# Mutating a minibinder against an Rrf2 family regulator

The target is a bacterial Rrf2 family transcriptional regulator, possibly a single domain of it.

Target sequence: MKLSKSGEYALRALIFLALRYNKNKDAIVKIQEISLGERIPKKFLESILLKLKKAGILKSSRGTGGGYSLNKAPEEITLAQVIRIIDGPLAPLGCASVTAHVYCPEEKNCGLQKVMKDVRNAISGILDHYTLHDVLLRTSIANEDG

Starting binder sequence: DDELEAAYRRIVGDPSLSAEEILNQILEAIMDRYGGDDESEENKRKVLRVINLFWRALNYAEDYPNDYEYFESVFREALRIFQ

Here is the predicted structure of the unmutated complex.
């Protein structure tokens, strides 16, 4: 499974917001600030941030220009949660997926289906165990929280 | 269109830009021209179509970062959507 660009941009935007949240949990960040800081076009961010707001990950502030803030602490937001909101279920094998496994006509192909299920479970398990907080700890502990 | 064509040529001709940067800058140039001039539902649908086109292009470019013929086709399709 490959992380989509929309999933990548969503995580980068959320890390940006989480860094600000850790300095001031009431921090409000304008979309332009995220766009410039992460080099993500504003039109892409508009789409991403709206999805995250509708899902309860973000809240928007009133007023001209608008702004976004985390609606949950970074340790409450898992990577899997974000990816599912942006891209849908992780690594689904639906009937039109990968190999000749459109439906399950033969039990002999259950071995491949089992392996792919194990891959999905491993990916989901890792992403469900990591939060935005964990990413911050791995990325730049010394730089932002002083 | 002449300004947009010039912007496109400048962007793809810049050797310091990655494929991701090229596509994102092309999208921004297109949206600066067409993305905010008309609040009609038709224009909103066109904007959405172009945004989705560029999501697909960005994902494609991760595997094929030097396919400049493809980048041009994406630019031309975006222009066609707004016509």
């Amino acid at each position: 499974m490959k992380l989509s660009k929309s999933g990548e941009y969503a995580l980068r935007a959320l890390i940006f917001l989480a860094l600000r949240y850790n300095k001031n949990k009431d921090a409000i960040v304008k979309i332009q600030e995220i766009s410039l800081g992460e080099r993500i076009p504003k039109k892409f961010l508009e789409s991403i941030l709206l999805k995250l707001k509708k899902a309860g990950i973000l809240k928007s502030s009133r007023g001209t220009g608008g702004g976004y803030s985390l609606n949950k602490a970074p340790e409450e937001i898992t990577l899997a949660q974000v990816i599912r909101i942006i891209d849908g279920p992780l690594a689904p094998l639906g009937c039109a997926s990968v190999t000749a496994h459109v439906y399950c006509p033969e039990e002999k192909n259950c071995g491949l289906q089992k392996v792919m299920k194990d891959v999905r479970n491993a990916i989901s398990g890792i992403l469900d165990h990591y939060t935005l907080h964990d990413v911050l700890l791995r990325t730049s502990i010394a730089n932002e929280d002083g | 269109d002449d300004e947009l064509e010039a912007a496109y040529r400048r962007i793809v001709g810049d050797p310091s830009l990655s494929a991701e940067e090229i596509l994102n800058q092309i999208l921004e140039a297109i949206m600066d021209r067409y993305g905010g001039d008309d609040e009609s539902e038709e224009n909103k649908r066109k904007v959405l179509r172009v945004i989705n086109l560029f999501w697909r292009a960005l994902n494609y470019a991760e595997d094929y970062p030097n396919d400049y013929e493809y980048f041009e086709s994406v630019f031309r399709e975006a222009l066609r959507i707004f016509q």

All structures here are computed, and the effect of each mutation is inferred from a prediction of the complex rather than measured.

## 1. Asn59Asp

Asn59, on the binder's third helix, rests against the target's Lys5 and hydrogen bonds to its backbone. Replacing it with aspartate gives a predicted gain, and the mutation is carried forward.

Asp59 keeps the backbone hydrogen bond and now lies against target Ser4. Aspartate has nearly the shape of asparagine but carries a negative charge. That probably suits this spot, because Lys5 begins a target helix, and exposed backbone NH groups at the start of a helix are good partners for a carboxylate.

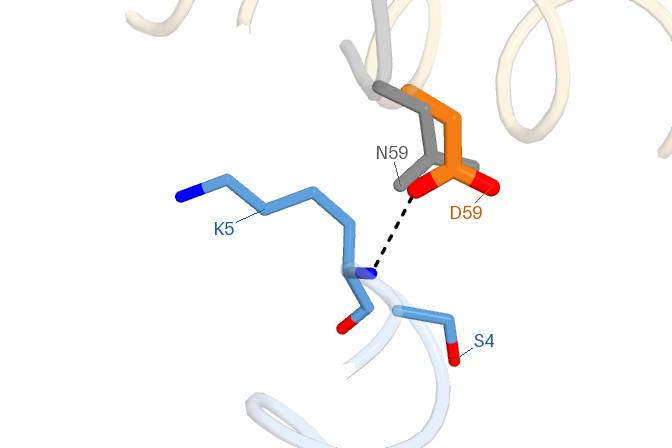
Asn59Asp, with the old side chain in gray, the new one in orange, and target Ser4 and Lys5 in blue. Dashes in these pictures mark polar contacts in a single prediction; the discussion ignores those that don't recur across predictions.

## 2. Trp55Phe

Trp55, also on the binder's third helix, touches target Lys5, Ser6, Tyr9, Phe44 and Ile48. With phenylalanine in its place, the result is a predicted gain, and this mutant becomes the best design so far.

Phe55 reaches the same residues, so the contacts alone do not explain the improvement. The smaller ring may fit more comfortably while still covering the hydrophobic surface.

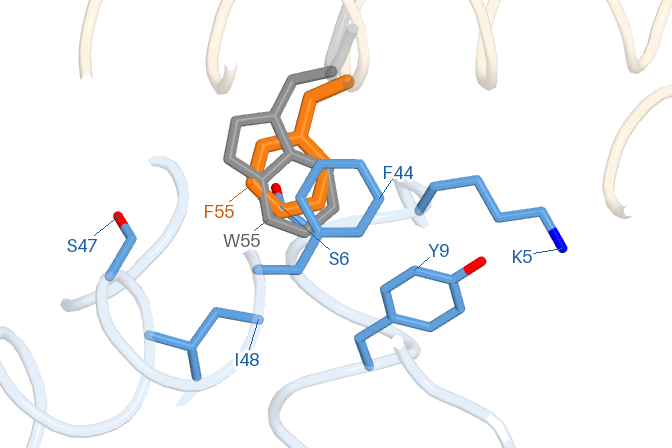
Trp55Phe among target Lys5, Ser6, Tyr9, Phe44, Ser47 and Ile48.

## 3. Phe54Leu

The binder's Phe54, which leans on target Phe44, changes to leucine. A large predicted loss follows, and phenylalanine stays.

Leu54 still meets Phe44, but the binder sits differently. Its Asn24 loses a hydrogen bond to target Tyr9, and its Leu27 and Glu28 move from target Pro41 to Lys43. The flat ring seems to help set the binder's orientation in a way that a smaller, branched hydrophobic side chain does not.

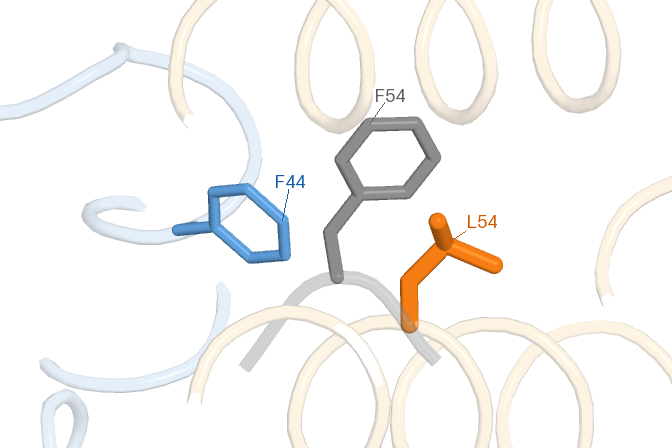
Phe54Leu beside target Phe44.

## 4. Asn24Trp/Asp63Trp

Asn24, on the binder's second helix, hydrogen bonds to target Tyr9 and touches Pro41, while Asp63, on the third, forms a salt bridge with target Lys2. Turning both into tryptophan brings a large predicted loss, and neither mutation is kept.

The binder can no longer be placed reliably on the target. A bulky ring at position 24 could crowd the interface, and position 63 gives up its charge, but the two effects cannot be separated here.

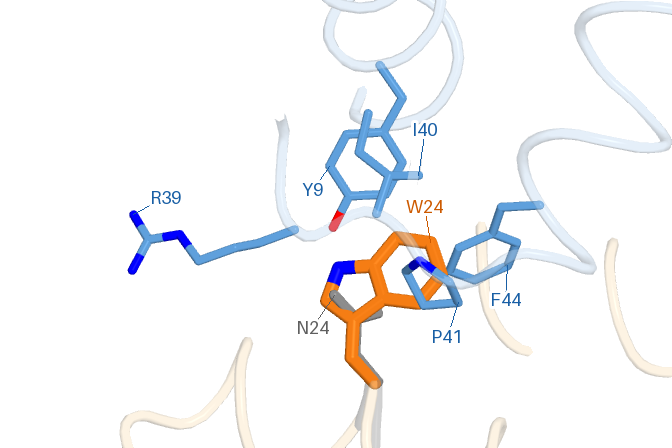
Asn24Trp, with the mutant laid onto the earlier design's pose, near target Tyr9, Arg39, Ile40, Pro41 and Phe44.

## 5. Glu28Tyr

Tyrosine replaces Glu28, a residue of the binder's second helix that sits against target Pro41. The predicted loss is large, so glutamate remains.

The modelled arrangement is too uncertain to show new contacts. Aromatic rings often stack well on proline, but this site may lack the room, or the negative charge may be useful near the target's lysines.

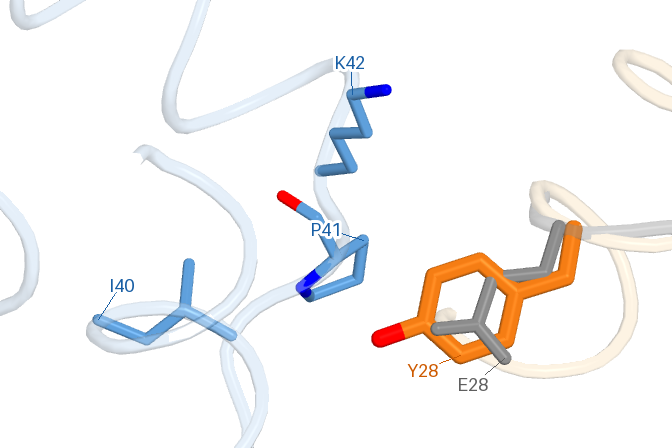
Glu28Tyr, superimposed on the earlier design's pose, with target Ile40, Pro41 and Lys42.

## 6. Glu62Gln

On the binder's third helix, Glu62 lies along target Lys5 and forms a salt bridge with it. Swapping it for glutamine leaves the prediction essentially unchanged, and the best design so far keeps Glu62.

Gln62 touches target Lys2 and Lys5 and makes a hydrogen bond to Lys2 that involves the backbone. Either the salt bridge contributes little, as is common for exposed ones, or the new contacts make up for it.

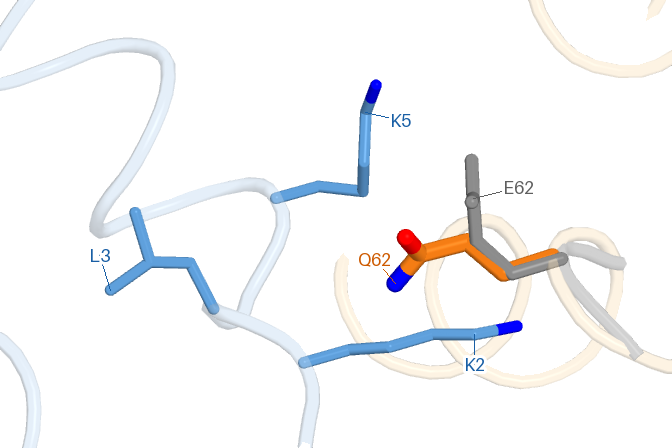
Glu62Gln next to target Lys2, Leu3 and Lys5.

## 7. Asn24Val

This mutant changes only the binder's Asn24, the partner of target Tyr9 and Pro41, to valine. It shows a large predicted loss and is set aside.

No dependable model of the complex emerges. Valine is close to asparagine in size, so bulk alone is an unlikely explanation. Its side chain cannot hydrogen bond to Tyr9, and its branching near the backbone may also fit this helix poorly.

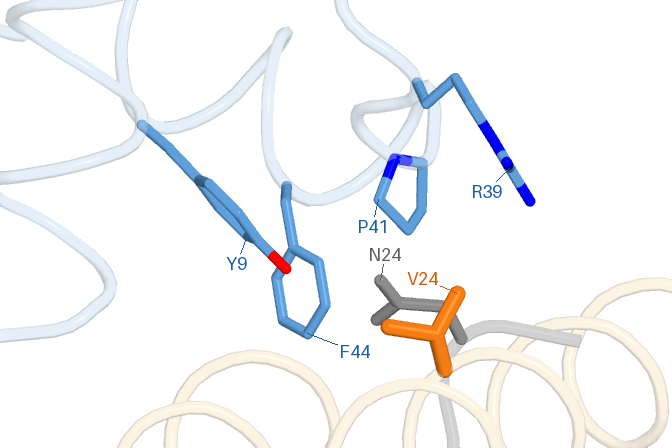
Asn24Val with target Tyr9, Arg39, Pro41 and Phe44.

## 8. Leu27Phe/Phe54Tyr

Leu27, on the binder's second helix, touches target Pro41 and Phe44, and binder Phe54 also meets Phe44. Changing them to phenylalanine and tyrosine, respectively, produces a predicted loss, and the pair is not adopted.

Phe27 touches only Phe44, while Tyr54 reaches both Pro41 and Phe44. Binder Met31 gains contact with Phe44 as binder Leu58 loses it. The binder's Ile51 also leaves target Lys43, and its Asn24 no longer hydrogen bonds to target Tyr9. The larger side chains appear to rearrange the packing, though this mutant alone cannot show which is responsible.

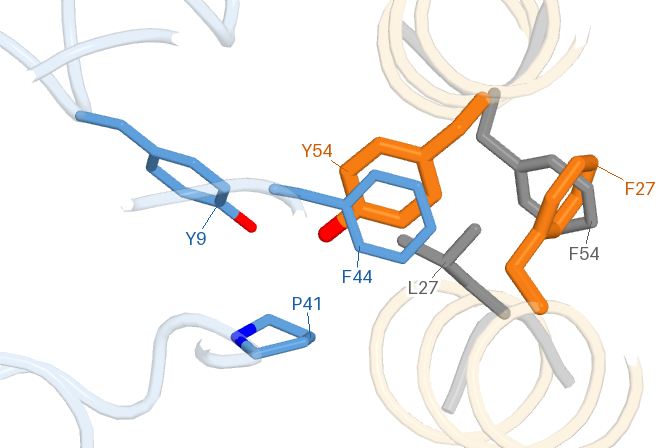
Leu27Phe/Phe54Tyr facing target Tyr9, Pro41 and Phe44.

## 9. Leu27Phe/Tyr60Arg

Binder Leu27, against target Pro41 and Phe44, again becomes phenylalanine. This time arginine also replaces Tyr60, a residue of the binder's third helix with no consistent target contact. Together they yield a predicted gain, and both join Asp59 and Phe55 in the best design so far.

Phe27 spans target Pro41, Lys43 and Phe44, while Arg60 finds no lasting partner on the target. Binder Glu20 now lies against target Lys5, binder Glu62 stops doing so, and binder Ile51 leaves Lys43. Broader coverage by the ring is a plausible cause, but an indirect effect of Arg60 cannot be excluded.

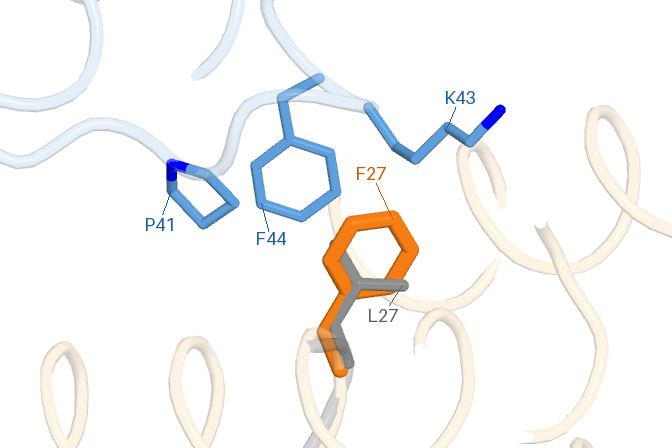
Leu27Phe against target Pro41, Lys43 and Phe44.

## 10. Phe27Thr/Glu28Lys

The binder's Phe27 covers target Pro41, Lys43 and Phe44, and its neighbor Glu28 touches Pro41. Substituting threonine and lysine, respectively, leads to a large predicted loss, and both mutations are dropped.

The binder changes position, leaving Thr27 with only Phe44 and Lys28 with no stable contact. Binder Glu20 also stops resting against target Lys5. Threonine is probably too small to replace the ring, and lysine may be repelled by the target's nearby lysines. Either could account for the result.

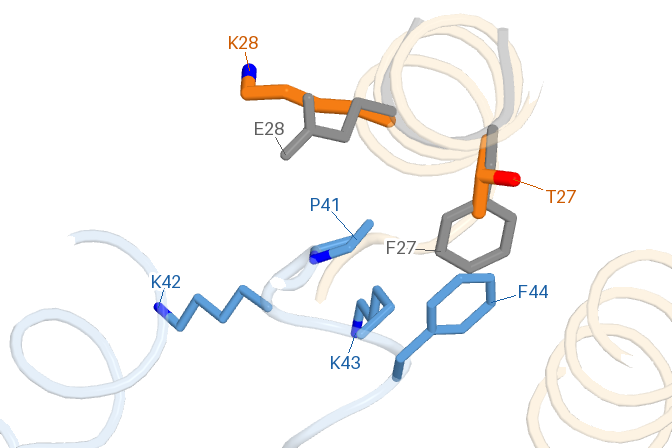
Phe27Thr/Glu28Lys near target Pro41, Lys42, Lys43 and Phe44.

## 11. Glu20Arg

Glu20, on the binder's second helix, lies against target Lys5, forms a salt bridge with it and hydrogen bonds to target Tyr9. Reversing its charge with arginine causes a large predicted loss, so Glu20 stays.

Arg20 merely grazes Tyr9. The salt bridge and hydrogen bond are gone, and a positive side chain is likely to be unwelcome near the target's Lys5 and Arg12.

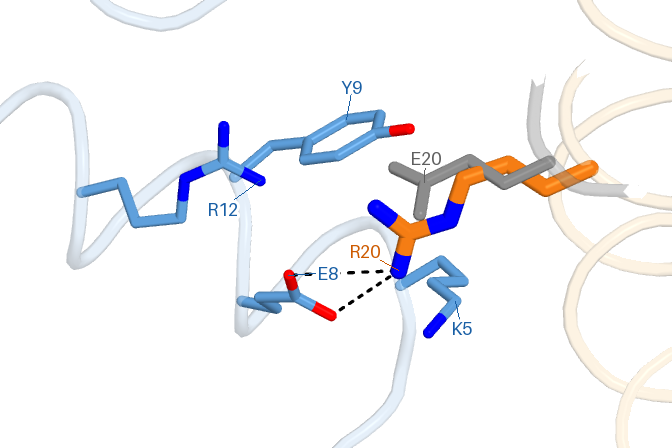
Glu20Arg with target Lys5, Glu8, Tyr9 and Arg12.

## 12. Phe27Tyr

Tyrosine adds a hydroxyl to the binder's Phe27, the ring that covers target Pro41, Lys43 and Phe44. The outcome is a large predicted loss, and phenylalanine is retained.

Tyr27 touches the same residues, and binder Asp59 even gains a backbone hydrogen bond with target Lys2, so the contacts offer no clear explanation. One possibility is that the hydroxyl is partly shielded from water without finding a partner.

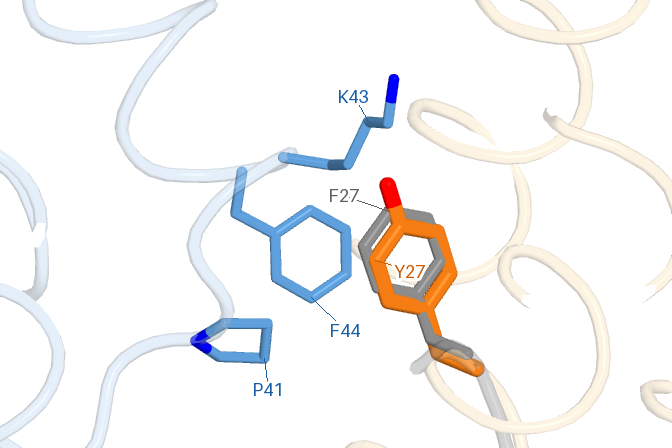
Phe27Tyr beside target Pro41, Lys43 and Phe44.

## 13. Leu58Phe/Asp63Glu

On the binder's third helix, Leu58 contacts target Lys5 and Phe44, and Asp63 pairs with target Lys2. They become phenylalanine and glutamate, respectively. This mutant suffers a large predicted loss and goes no further.

The prediction does not settle on a trustworthy placement. Since glutamate preserves the charge at position 63, crowding by Phe58 is the more natural suspect, but neither mutation is tested alone.

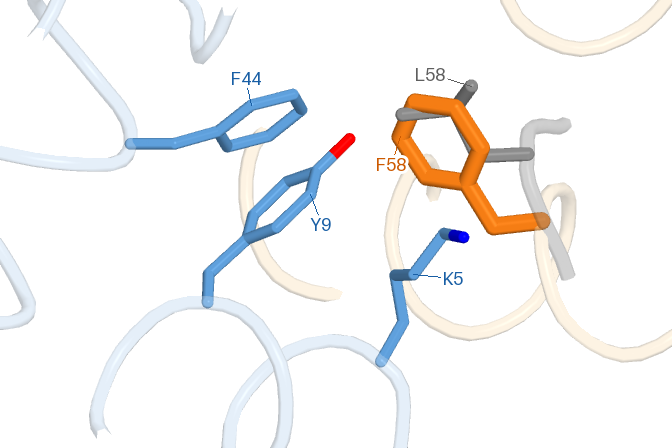
Leu58Phe with target Lys5, Tyr9 and Phe44.

## 14. Ile51Trp

Ile51, on the binder's third helix, sits against target Phe44 and Ser47 in the best design so far. Putting tryptophan there results in a large predicted loss, and isoleucine remains.

How this mutant would sit on the target is unresolved. The indole ring may simply be too big for the space beside Phe44.

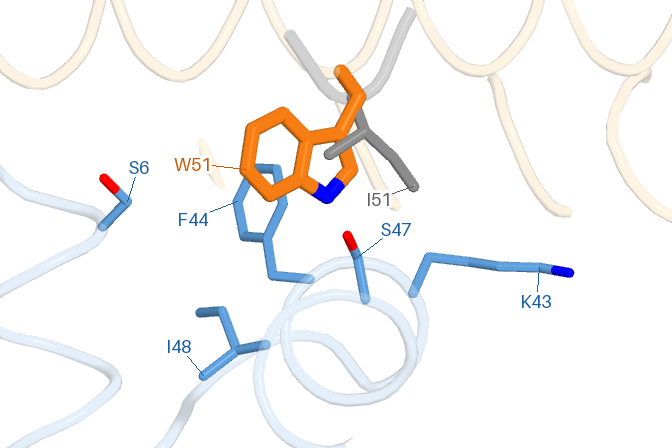
Ile51Trp among target Ser6, Lys43, Phe44, Ser47 and Ile48.

## 15. Glu20Asp/Leu58Lys

Binder Glu20, which engages target Lys5 and Tyr9, shortens to aspartate, while binder Leu58, against target Lys5 and Phe44, becomes lysine. The pair is discarded after a large predicted loss.

Asp20 keeps the salt bridge to Lys5 but not the hydrogen bond to Tyr9. Lys58 touches Lys5, Tyr9 and Phe44 and hydrogen bonds to Tyr9, while binder Asn24 loses its own bond to that residue. The shorter acid may lack reach, and a charge beside Phe44 may be costly to bury; their shares of the loss are unknown.

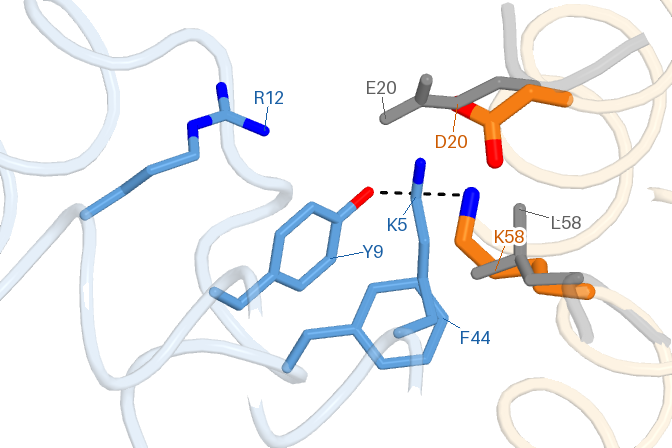
Glu20Asp/Leu58Lys around target Lys5, Tyr9, Arg12 and Phe44.

## 16. Phe54Tyr

The binder's Phe54, in contact with target Phe44, now changes to tyrosine by itself, with Phe27 and Arg60 already present. A large predicted loss leaves the best design so far unchanged.

Tyr54 reaches target Tyr9 and Pro41 as well as Phe44, and binder Met31, Leu58 and Glu62 pick up contacts. However, binder Phe27 loses Pro41, binder Asn24 loses its hydrogen bond to Tyr9, and binder Glu20 no longer rests against target Lys5. As in mutant 8, the hydroxyl seems to intrude where neighboring residues are better placed.

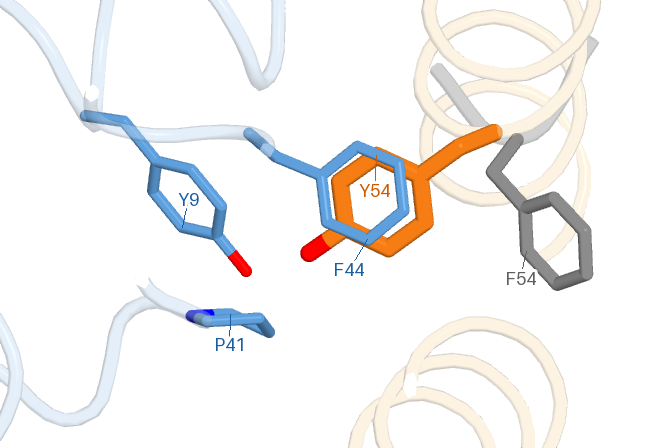
Phe54Tyr next to target Tyr9, Pro41 and Phe44.

## 17. Glu62Met

In the best design so far, Glu62 forms salt bridges with target Lys2 and Lys5 but lies near the like-charged target Glu8. Methionine here gives neither a predicted gain nor a loss, and is not carried forward.

Met62 lies against both lysines, while binder Glu20 stops packing against Lys5. Nonpolar contact and relief from repulsion by Glu8 may offset the missing salt bridges.

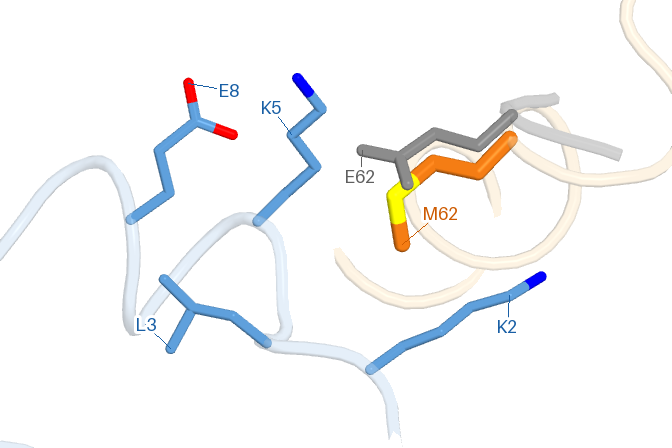
Glu62Met with target Lys2, Leu3, Lys5 and Glu8.

## 18. Glu62Asp

The same binder glutamate, bridging target Lys2 and Lys5, is shortened to aspartate. The prediction stays about level, and Glu62 is kept.

Asp62 preserves the salt bridges, touches Lys2 and is no longer close to target Glu8. With glutamine, methionine and aspartate all tolerated, this position appears to depend little on charge or exact length.

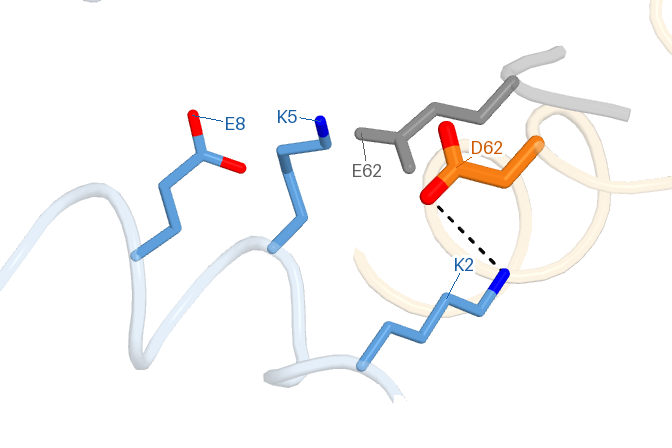
Glu62Asp near target Lys2, Lys5 and Glu8.

## 19. Ile51Lys

Lysine takes the place of binder Ile51, which touches target Phe44 and Ser47. The change carries a large predicted loss, so Ile51 stays.

Lys51 lies against target Lys43 and Phe44 and hydrogen bonds to Ser47 and the Lys43 backbone. Binder Glu20 gains a salt bridge with target Arg12, and binder Asp59 a backbone hydrogen bond with target Lys2. Meanwhile, binder Phe55 loses target Ile48, and Asp59 loses target Ser4. The added polar contacts apparently fail to make up for compact hydrophobic packing.

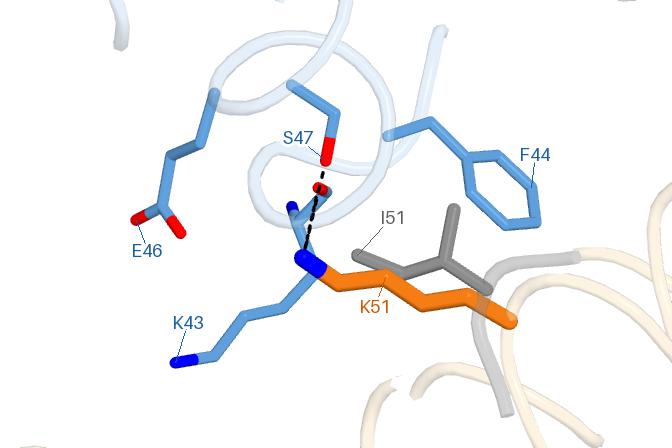
Ile51Lys beside target Lys43, Phe44, Glu46 and Ser47.

## The best design

The best design overall is mutant 9, which carries Leu27Phe/Trp55Phe/Asn59Asp/Tyr60Arg. It shows a large predicted gain over the start, and its interface is modelled with confidence.

Final binder sequence: DDELEAAYRRIVGDPSLSAEEILNQIFEAIMDRYGGDDESEENKRKVLRVINLFFRALDRAEDYPNDYEYFESVFREALRIFQ

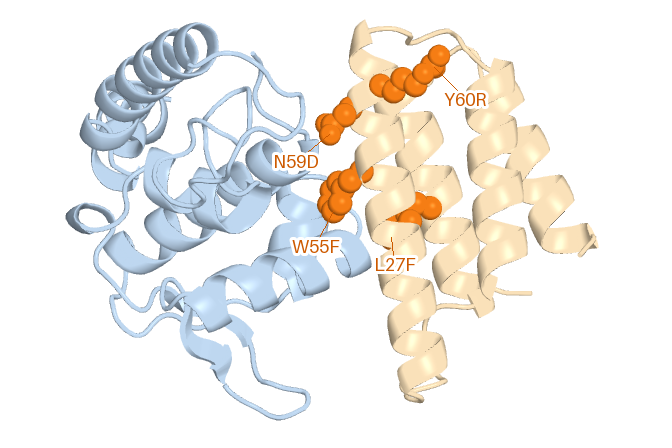
The final complex, with the target in pale blue, the binder in pale orange, and side chains that differ from the start as orange spheres.

## What this target wants from a binder

The predictions favor a closely fitted hydrophobic cluster around target Phe44, made of binder Phe27, Ile51, Phe54, Phe55 and Leu58. Phenylalanine does better than tyrosine at 27, than leucine or tyrosine at 54, and than tryptophan at 55. Position 51 prefers isoleucine to a bulky or charged side chain. The same may hold for leucine at 58, although that evidence comes only from double mutants.

Around this cluster, the predictions favor specific polar partners: binder Glu20 for target Lys5 and Tyr9, binder Asn24 for Tyr9, and binder Asp59 for the Lys5 backbone. Binder Glu28 is best left beside target Pro41. Binder position 62 tolerates every replacement tried, while the separate contributions of Arg60 and Asp63 remain unknown.

The changes to avoid, by these predictions, are extra bulk or hydroxyls in the cluster, positive charge at binder positions 20 and 51, and new contacts that come at the expense of the hydrogen bond between binder Asn24 and target Tyr9.